# A minibinder against a Bdellovibrio TetR family regulator

The binder covered a mostly helical surface of a TetR family transcriptional regulator C-terminal domain-containing protein from Bdellovibrio, where aromatic and aliphatic side chains lie among charged ones. The starting design, an 88-residue minibinder, met this surface mainly through its first helix.

Target sequence: MEKMNTAKVSELNGLQGIFGFLRLISKSVDSKRLGEHLRWLGTEAEDPKVRKKVASYFAETRRIFYRLTQEAIANRELKAGLDAEDLAMTLEALVQGSIFQFGFLNEKNIERHLTNRISSVLQPYLITRPAITTK

Starting binder sequence: MSNKEKIKKLDPFLGMFAAILLFAFSAVKKYSKNPKAKKLAEELEKKAKKLLEILEKGDDDIDFKEVFALEYDIDDLKDKIEEIEKKD

Folding the sequences together gives this model.
């Protein structure tokens, strides 16, 4: 039951959707090539077509986090008073920064790395529940 | 030229972009009132899932012709869906 089918992960909403999205991103990042991502960005990012494509994907990532955050608020998983747009921009930037840093560290578990960072940012906004942390 | 050298020429973000588009256009499939956009979003999902499956295996058995064809099709579908949604 814990096996994630890519089709089913994309249908998750709210808080589960946020972590499902992170898991899908983690599976799609080739950790052995993360160092090459920096080199590729440095050489290809000056090509206008590449810049436009990458900017589009950053914008789509923000929209996904915005929708999932709003769903999490509606589901009473996150506090109603938070600024969903600001949080979505923060989450998007955090994902990109975390992948960038992970590429230098060459660690094996990028999913754990991303999950830990996103969980830390979300913690102040969680509606009170004591048992999400590890045992 | 070896397969490992060909792999180095692949867009290193390709899997991440496929994942992003899968999530983004899942909403189009669910909420759009335009049947053409919904059909195109279903096709995009199938191709993105296929691409992610291929890349997840990440071994020397990658069919590069299939990967490039999927990338092209996904980009094409994305543009078509966006054009439809922009008109409406």
């Amino acid at each position: 039951m814990e096996k994630m089918n890519t089709a089913k992960v994309s249908e998750l909403n709210g808080l589960q959707g946020i972590f499902g999205f992170l898991r899908l991103i983690s599976k799609s990042v080739d950790s052995k090539r993360l160092g090459e991502h920096l080199r590729w960005l440095g050489t290809e990012a000056e090509d206008p077509k590449v810049r436009k494509k990458v900017a589009s994907y950053f914008a789509e990532t923000r929209r996904i986090f915005y929708r999932l955050t709003q769903e999490a608020i509606a589901n009473r998983e996150l506090k109603a008073g938070l600024d969903a747009e600001d949080l979505a921009m923060t989450l998007e930037a955090l994902v990109q920064g975390s992948i960038f840093q992970f590429g230098f560290l060459n660690e094996k578990n990028i999913e754990r790395h991303l999950t830990n960072r996103i969980s830390s940012v979300l913690q102040p906004y969680l509606i009170t529940r004591p048992a999400i942390t590890t045992k | 030229m070896s397969n490992k050298e060909k792999i180095k020429k692949l867009d290193p973000f390709l899997g991440m972009f496929a994942a992003i588009l899968l999530f983004a256009f899942s909403a189009v499939k669910k909420y759009s009132k335009n049947p053409k956009a919904k059909k195109l979003a279903e096709e995009l999902e199938k191709k993105a899932k296929k691409l992610l499956e291929i890349l997840e295996k990440g071994d020397d058995d990658i069919d590069f012709k299939e990967v490039f064809a999927l990338e092209y099709d996904i980009d094409d579908l994305k543009d078509k869906i966006e054009e439809i949604e922009k008109k409406d």

All structures and binding effects described here were computed, and however reasonable they look, they remain predictions. Each variant was made from the best design so far, called the reference, and compared with it. Swapped residues belong to the binder, and the partners they touch belong to the target.

## The first helix and its neighbors

The first variant was K9H+P12E. Lys9 had no steady contact, while Pro12 lay against target His37 and Trp40 and made a backbone hydrogen bond to His37. Predicted affinity decreased, and no reliable pose emerged. A carboxylate may be a poor match for this aromatic patch.

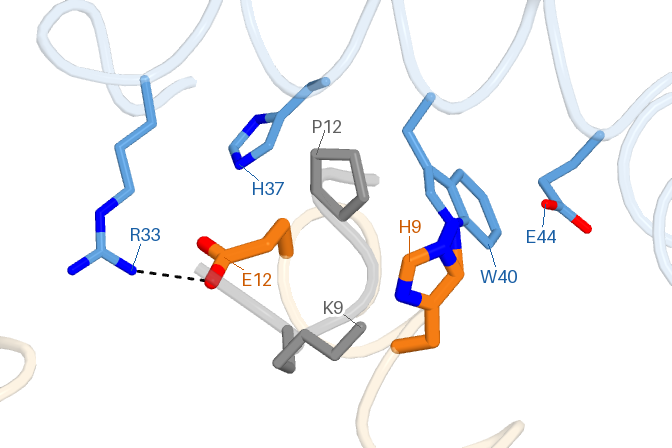
P12E and K9H near target Arg33, His37 and Trp40, with old side chains in gray, new ones in orange and target residues in blue. Throughout, dashed lines are the polar contacts of just the one model drawn; only those that persist from model to model count as bonds in the text.

F23L+E82Q changed Phe23, which nestled among target Val9, Ser10, Gly20, Phe21, Leu24 and Ile64, and Glu82, which sat near the like charge of Glu60. The variant was predicted to bind worse and could not be placed with confidence. Any relief of repulsion may have been outweighed by leucine's shorter reach.

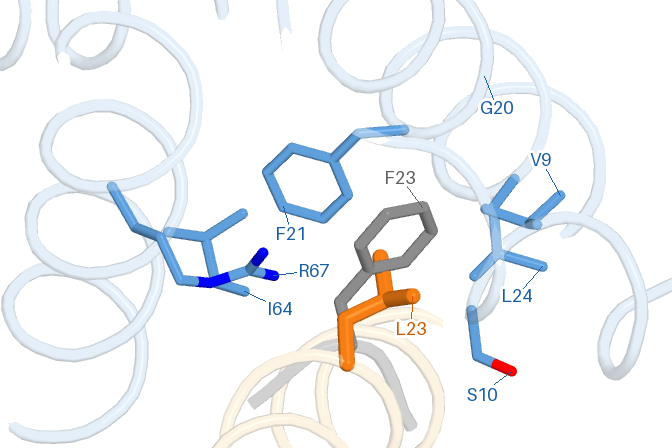
F23L among target Val9, Phe21, Leu24 and Ile64.

In K8R+K9H+G15I, Lys8 had made a backbone hydrogen bond to target Arg33, Lys9 had no lasting partner, and Gly15 grazed Ser28. Computed binding went down, leaving the pose uncertain. Isoleucine may have been too bulky for the glycine's place, though no swap was tested alone.

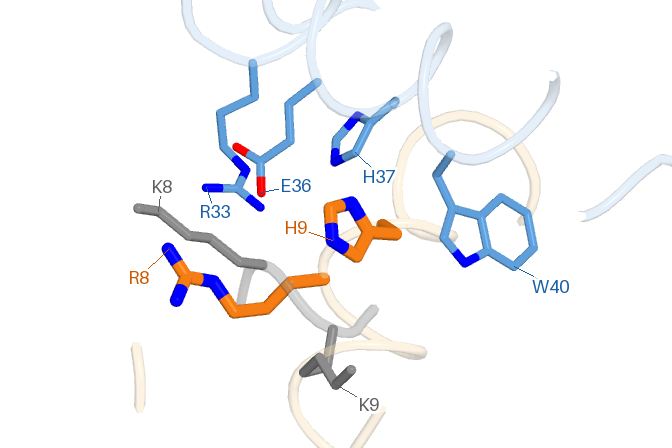
K8R and K9H near target Arg33, Glu36, His37 and Trp40.

A19H+I20M replaced Ala19, which rested on target Leu24, and Ile20, which touched Phe21, Tyr57, Glu60 and Ile64. The pair was predicted to be deleterious, and the complex was poorly defined. Both new side chains reach farther and could have crowded the interface.

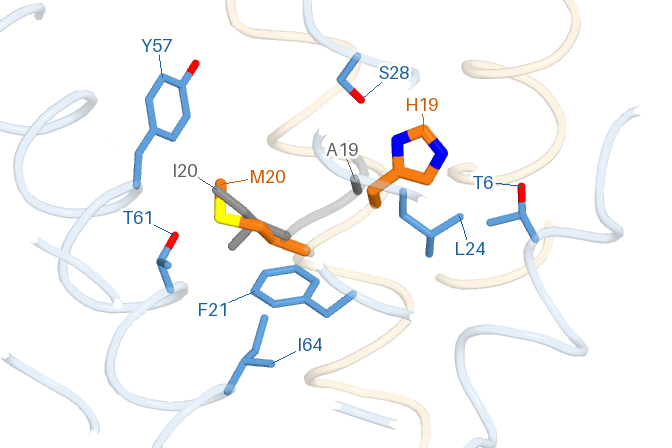
I20M and A19H beside target Phe21, Leu24, Tyr57 and Ile64.

Next came A24P+L52Y. Ala24 contacted target Ile64, and Leu52, on the second helix, contacted target Leu24. Predicted affinity fell, with no dependable binding mode. Proline lacks the amide hydrogen needed within a helix, so it may have distorted the first one.

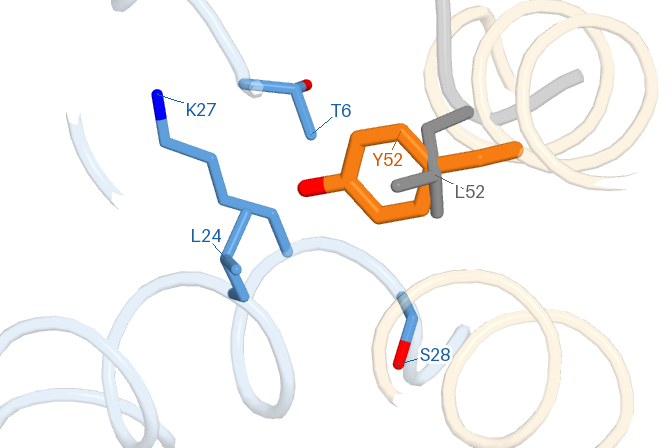
L52Y near target Leu24, Lys27 and Ser28.

K8R+F23N altered Lys8, with its backbone bond to target Arg33, and Phe23, in its largely nonpolar pocket. This design was predicted to bind worse and found no convincing position. A small polar amide probably substitutes poorly for a buried ring.

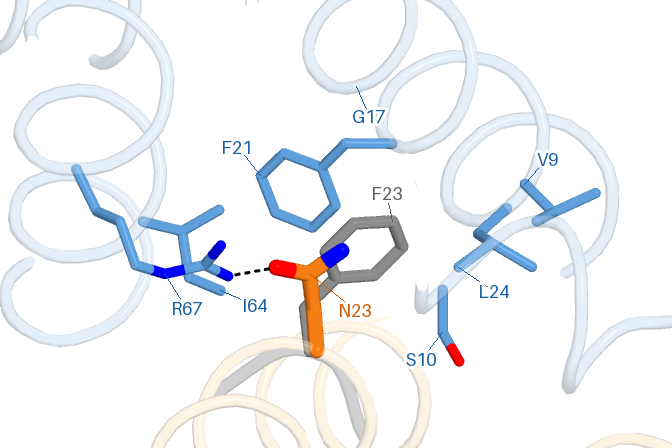
F23N among target Val9, Phe21, Leu24 and Ile64.

D11G+F17L removed the salt bridge from Asp11 to target Lys53 and the ring of Phe17, which lay on Lys53 and Tyr57. Computed binding dropped, and the placement was unreliable. The lost charge pair, the smaller side chain or glycine's flexibility could each have contributed.

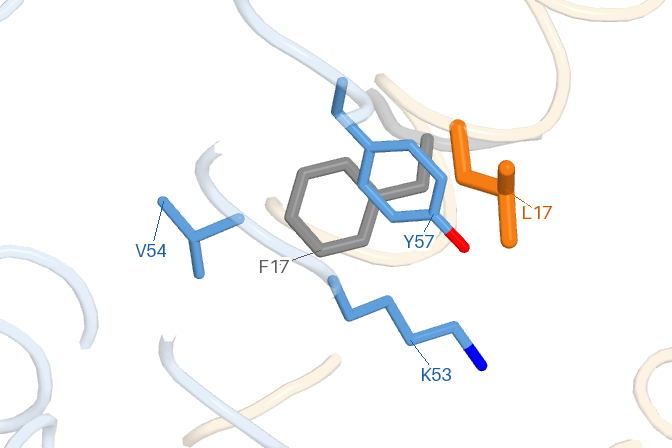
F17L beside target Lys53, Val54 and Tyr57.

P12Y+K49F put aromatic rings in place of Pro12, on target His37 and Trp40, and Lys49, on Ala7. The swaps were predicted to be deleterious and gave no trustworthy pose. A rigid tyrosine ring may not fit at position 12.

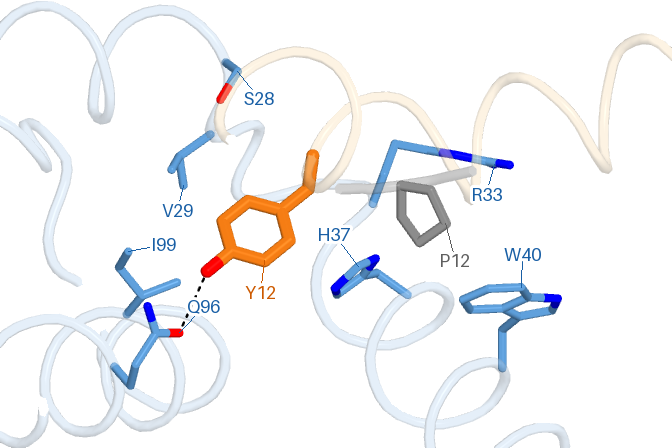
P12Y near target Val29, Arg33, His37 and Trp40.

P12A+A24M shrank the same proline and lengthened Ala24, which faced target Ile64. Predicted affinity decreased, and the docking was again uncertain. Alanine might have covered too little surface, or methionine might have lacked room.

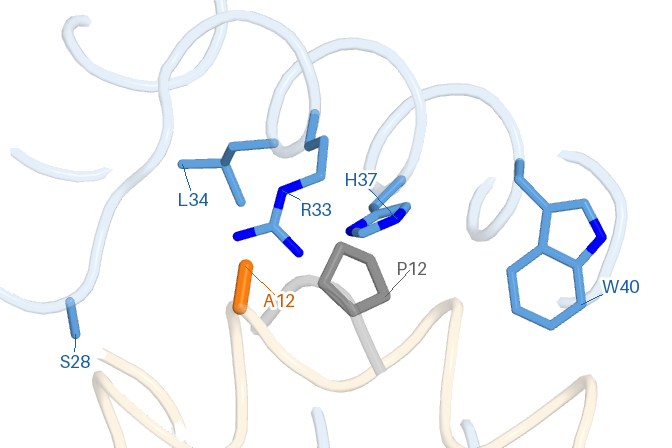
P12A near target Arg33, Leu34, His37 and Trp40.

## Around target Ser10, Ser28 and Tyr57

I20V+L22F trimmed Ile20, which touched target Phe21, Tyr57, Glu60 and Ile64, and enlarged Leu22, which touched Ser10. The variant was predicted to bind better and became the reference, carrying both swaps forward. Val20 kept those partners except Ile64, while Phe22 reached Thr6 as well as Ser10. Binder Met16 gained packing on Val29 and Tyr57, although Phe23 lost its contact with Gly20 and its backbone bond to Arg67, and Lys49 left Ala7. The helix may have seated more snugly, but neither swap can be credited alone.

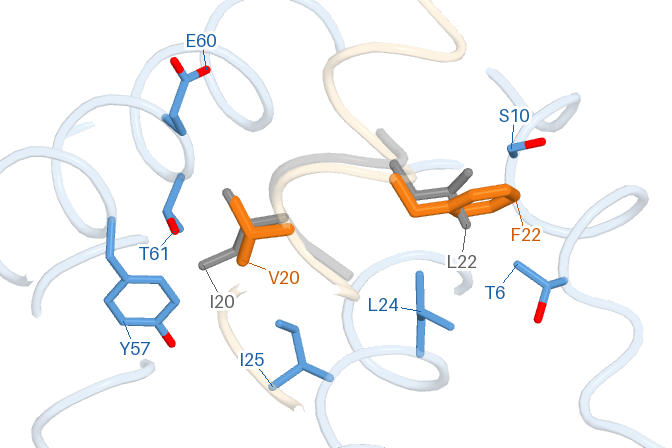
I20V and L22F with target Thr6, Ser10, Tyr57 and Glu60.

M16R+E56K changed Met16, lying against target Ser28, Val29 and Tyr57, and Glu56, which now only brushed Met4. Computed binding went down. Arg16 kept the same neighbors and Lys56 skimmed Lys27, so the contacts offer little explanation. Placing a charge in methionine's partly nonpolar site may have been costly.

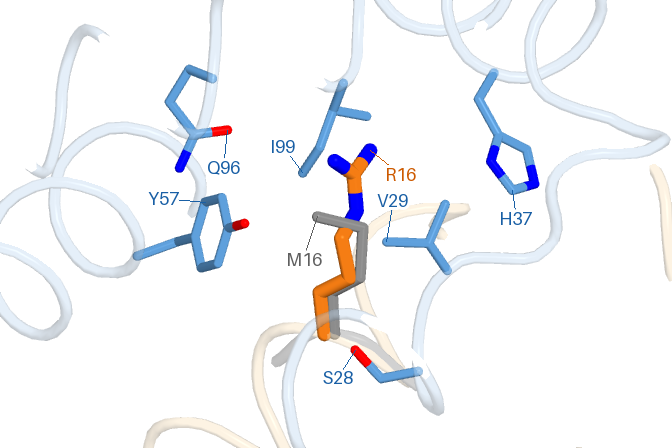
M16R beside target Ser28, Val29 and Tyr57.

L10M+S26L involved two marginal contacts, Leu10 with target Arg33 and Ser26 with Ser10. Predicted affinity decreased sharply, and no credible pose remained. Leucine could have crowded target Ser10, but such light contacts do not account for the size of the loss.

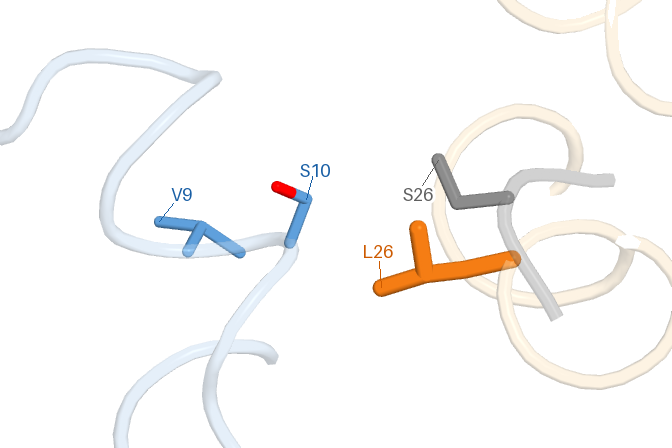
S26L next to target Val9 and Ser10.

F23M+Y31F swapped Phe23, then touching target Val9, Ser10, Phe21, Leu24, Ile64 and Leu68, and the loop residue Tyr31, which leaned on Arg67. The pair was predicted to be neutral, and the reference stayed. Met23 retained those partners except Leu68, and Phe31 still met Arg67. Long, flexible methionine can apparently fill much of the ring's space.

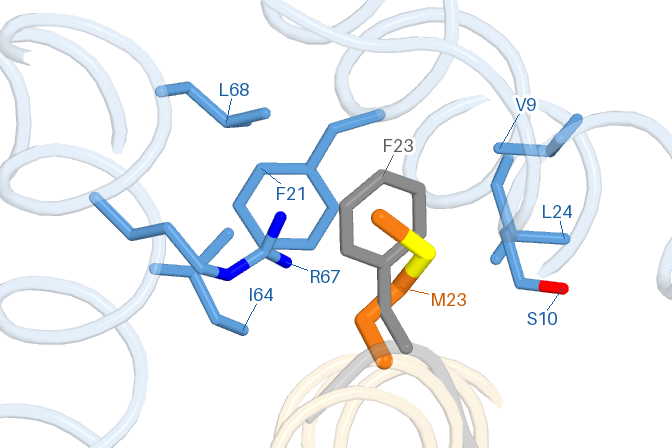
F23M among target Phe21, Leu24, Ile64 and Leu68.

## The patch around target Arg33, His37 and Trp40

In L10R+P12M+E45S, Leu10 had only grazed target Arg33, and Glu45 had grazed Ser10. Pro12 had rested on Glu36, His37 and Trp40, with its backbone bond to His37. Predicted affinity increased greatly, and all three swaps entered the reference. Arg10 lay on Trp40, Met12 reached among Val29, Arg33, Leu34 and His37, and Ser45 had no steady partner. Binder Asp11 gained a salt bridge to Arg33, and Phe13 traded Leu41 for Lys53 and Tyr57, while Ala27 left Arg67. Methionine plausibly filled a nonpolar recess while arginine made a cation–π contact with the tryptophan, though their shares are unknown.

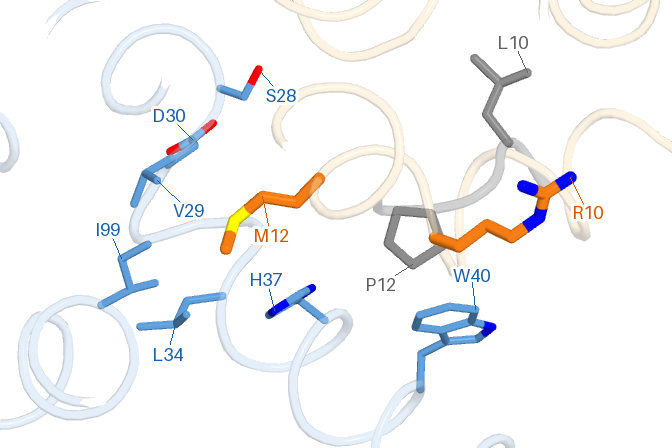
P12M and L10R with target Val29, Leu34, His37 and Trp40.

K9H+R10M replaced Lys9, in faint contact with target Glu36 and Trp40, and Arg10, which lay on Trp40. The variant was predicted to bind worse. The pose shifted: His9 touched Glu36, His37 and Trp40 and hydrogen-bonded to His37, while Met10 moved to Val50 and Val54. These new contacts apparently did not make up for the arrangement they displaced.

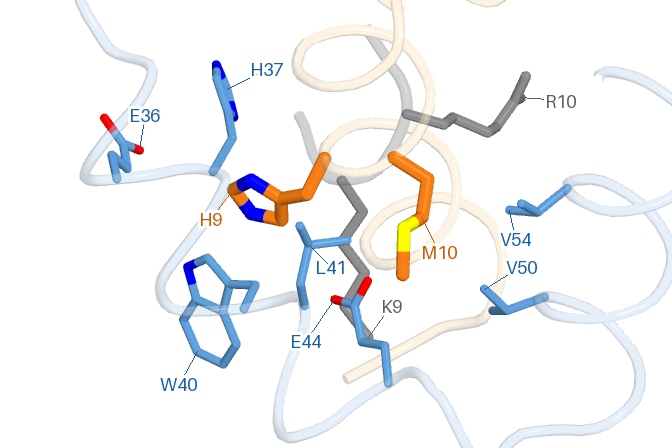
K9H and R10M near target His37, Trp40, Val50 and Val54, with the old binder laid onto the new pose.

K9H+M16R combined the same Lys9 swap with a change at Met16, which touched target Ile25, Val29 and Tyr57 and made a backbone hydrogen bond to Ser28. Computed binding went down steeply. The binder took a different pose, with His9 on Arg33 and His37, and Arg16 on Tyr57 near the like charge of Lys53. Both variants containing Arg16 lost predicted affinity, suggesting that this site prefers an uncharged side chain.

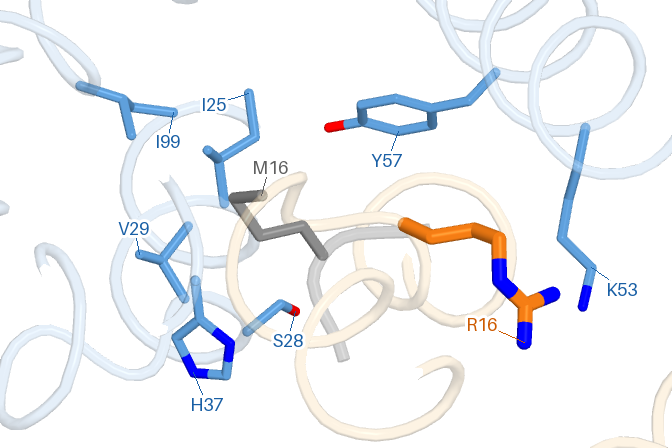
M16R among target Ile25, Val29, Lys53 and Tyr57.

K6R+K8R+M12E changed Lys6, which had no steady partner, Lys8, which brushed target Glu36, and Met12, in its recess. The combination was predicted to be strongly deleterious. Arg6 stayed free and Arg8 grazed Arg33. Glu12 kept His37 and formed a salt bridge with Arg33, but lost Val29 and Leu34 and sat near negatively charged Asp30. Binder Asp11 also lost its bridge to Arg33. The new charge pair probably could not repay the lost packing and added repulsion.

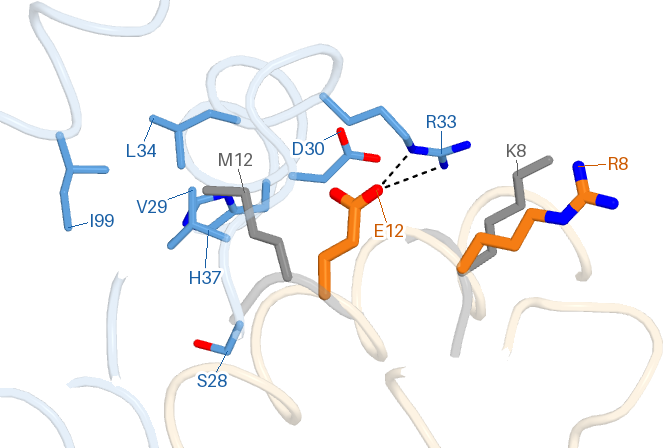
M12E and K8R near target Val29, Asp30, Arg33 and Leu34.

K9V+M12G+F22Q altered the lightly engaged Lys9, the recessed Met12, and Phe22, which by then covered target Thr6, Ala7, Ser10 and Leu24. Predicted affinity fell a long way. Val9 met Glu36, His37 and Trp40, and binder Ser26 gained a hydrogen bond to Ser10. However, Gly12 and Gln22 hardly reached the target, and the bridge from Asp11 to Arg33 disappeared. Giving up large nonpolar side chains at both ends of the interface was the likely cause.

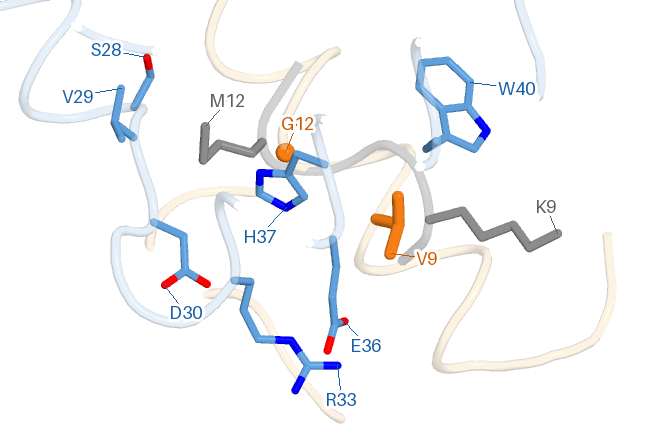
M12G and K9V near target Val29, Arg33, His37 and Trp40.

## The complex and the target's preferences

The best design overall carried L10R+P12M+I20V+L22F+E45S. It was predicted to bind far better than the start, with a confidently modelled interface.

Final binder sequence: MSNKEKIKKRDMFLGMFAAVLFFAFSAVKKYSKNPKAKKLAEELSKKAKKLLEILEKGDDDIDFKEVFALEYDIDDLKDKIEEIEKKD

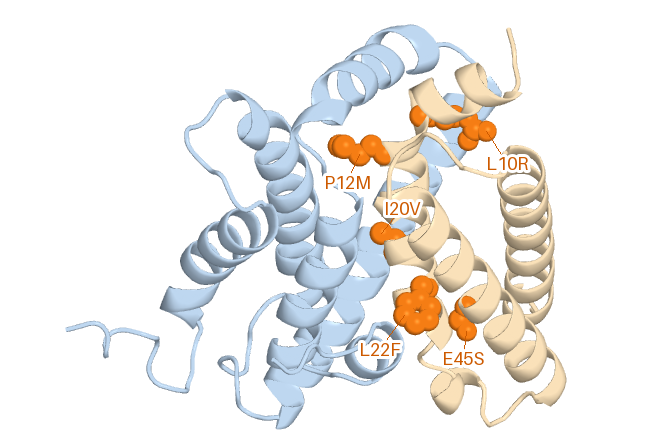
The final complex, with the target in pale blue, the binder in pale orange and side chains that differ from the start as orange spheres.

The predictions favor a largely nonpolar face on the binder's first helix, though every swap was judged in combination with others. Position 12 suits a long, flexible hydrophobe reaching target Val29 and Leu34, and position 16 suits methionine against Ile25, Val29 and Tyr57. Binder Phe13 and Phe17 flank target Tyr57, with compact side chains following at 19, 20 and 24. Position 22 favors a ring over target Thr6 and Ser10, and 23 takes phenylalanine or methionine against Phe21, Leu24 and Ile64.

Around this core, the modelled complex has binder Arg10 on target Trp40. Salt bridges join binder Asp11 to Arg33, Glu56 to Lys27, Glu71 and Asp75 to Lys53, and Lys78 to Glu60.

The predictions argue against glutamate, tyrosine or very small residues at 12, arginine at 16, glutamine at 22, and leucine or asparagine at 23. More tentatively, they disfavor added bulk at 15, 19, 24 and 26, and proline in the middle of the binding helix.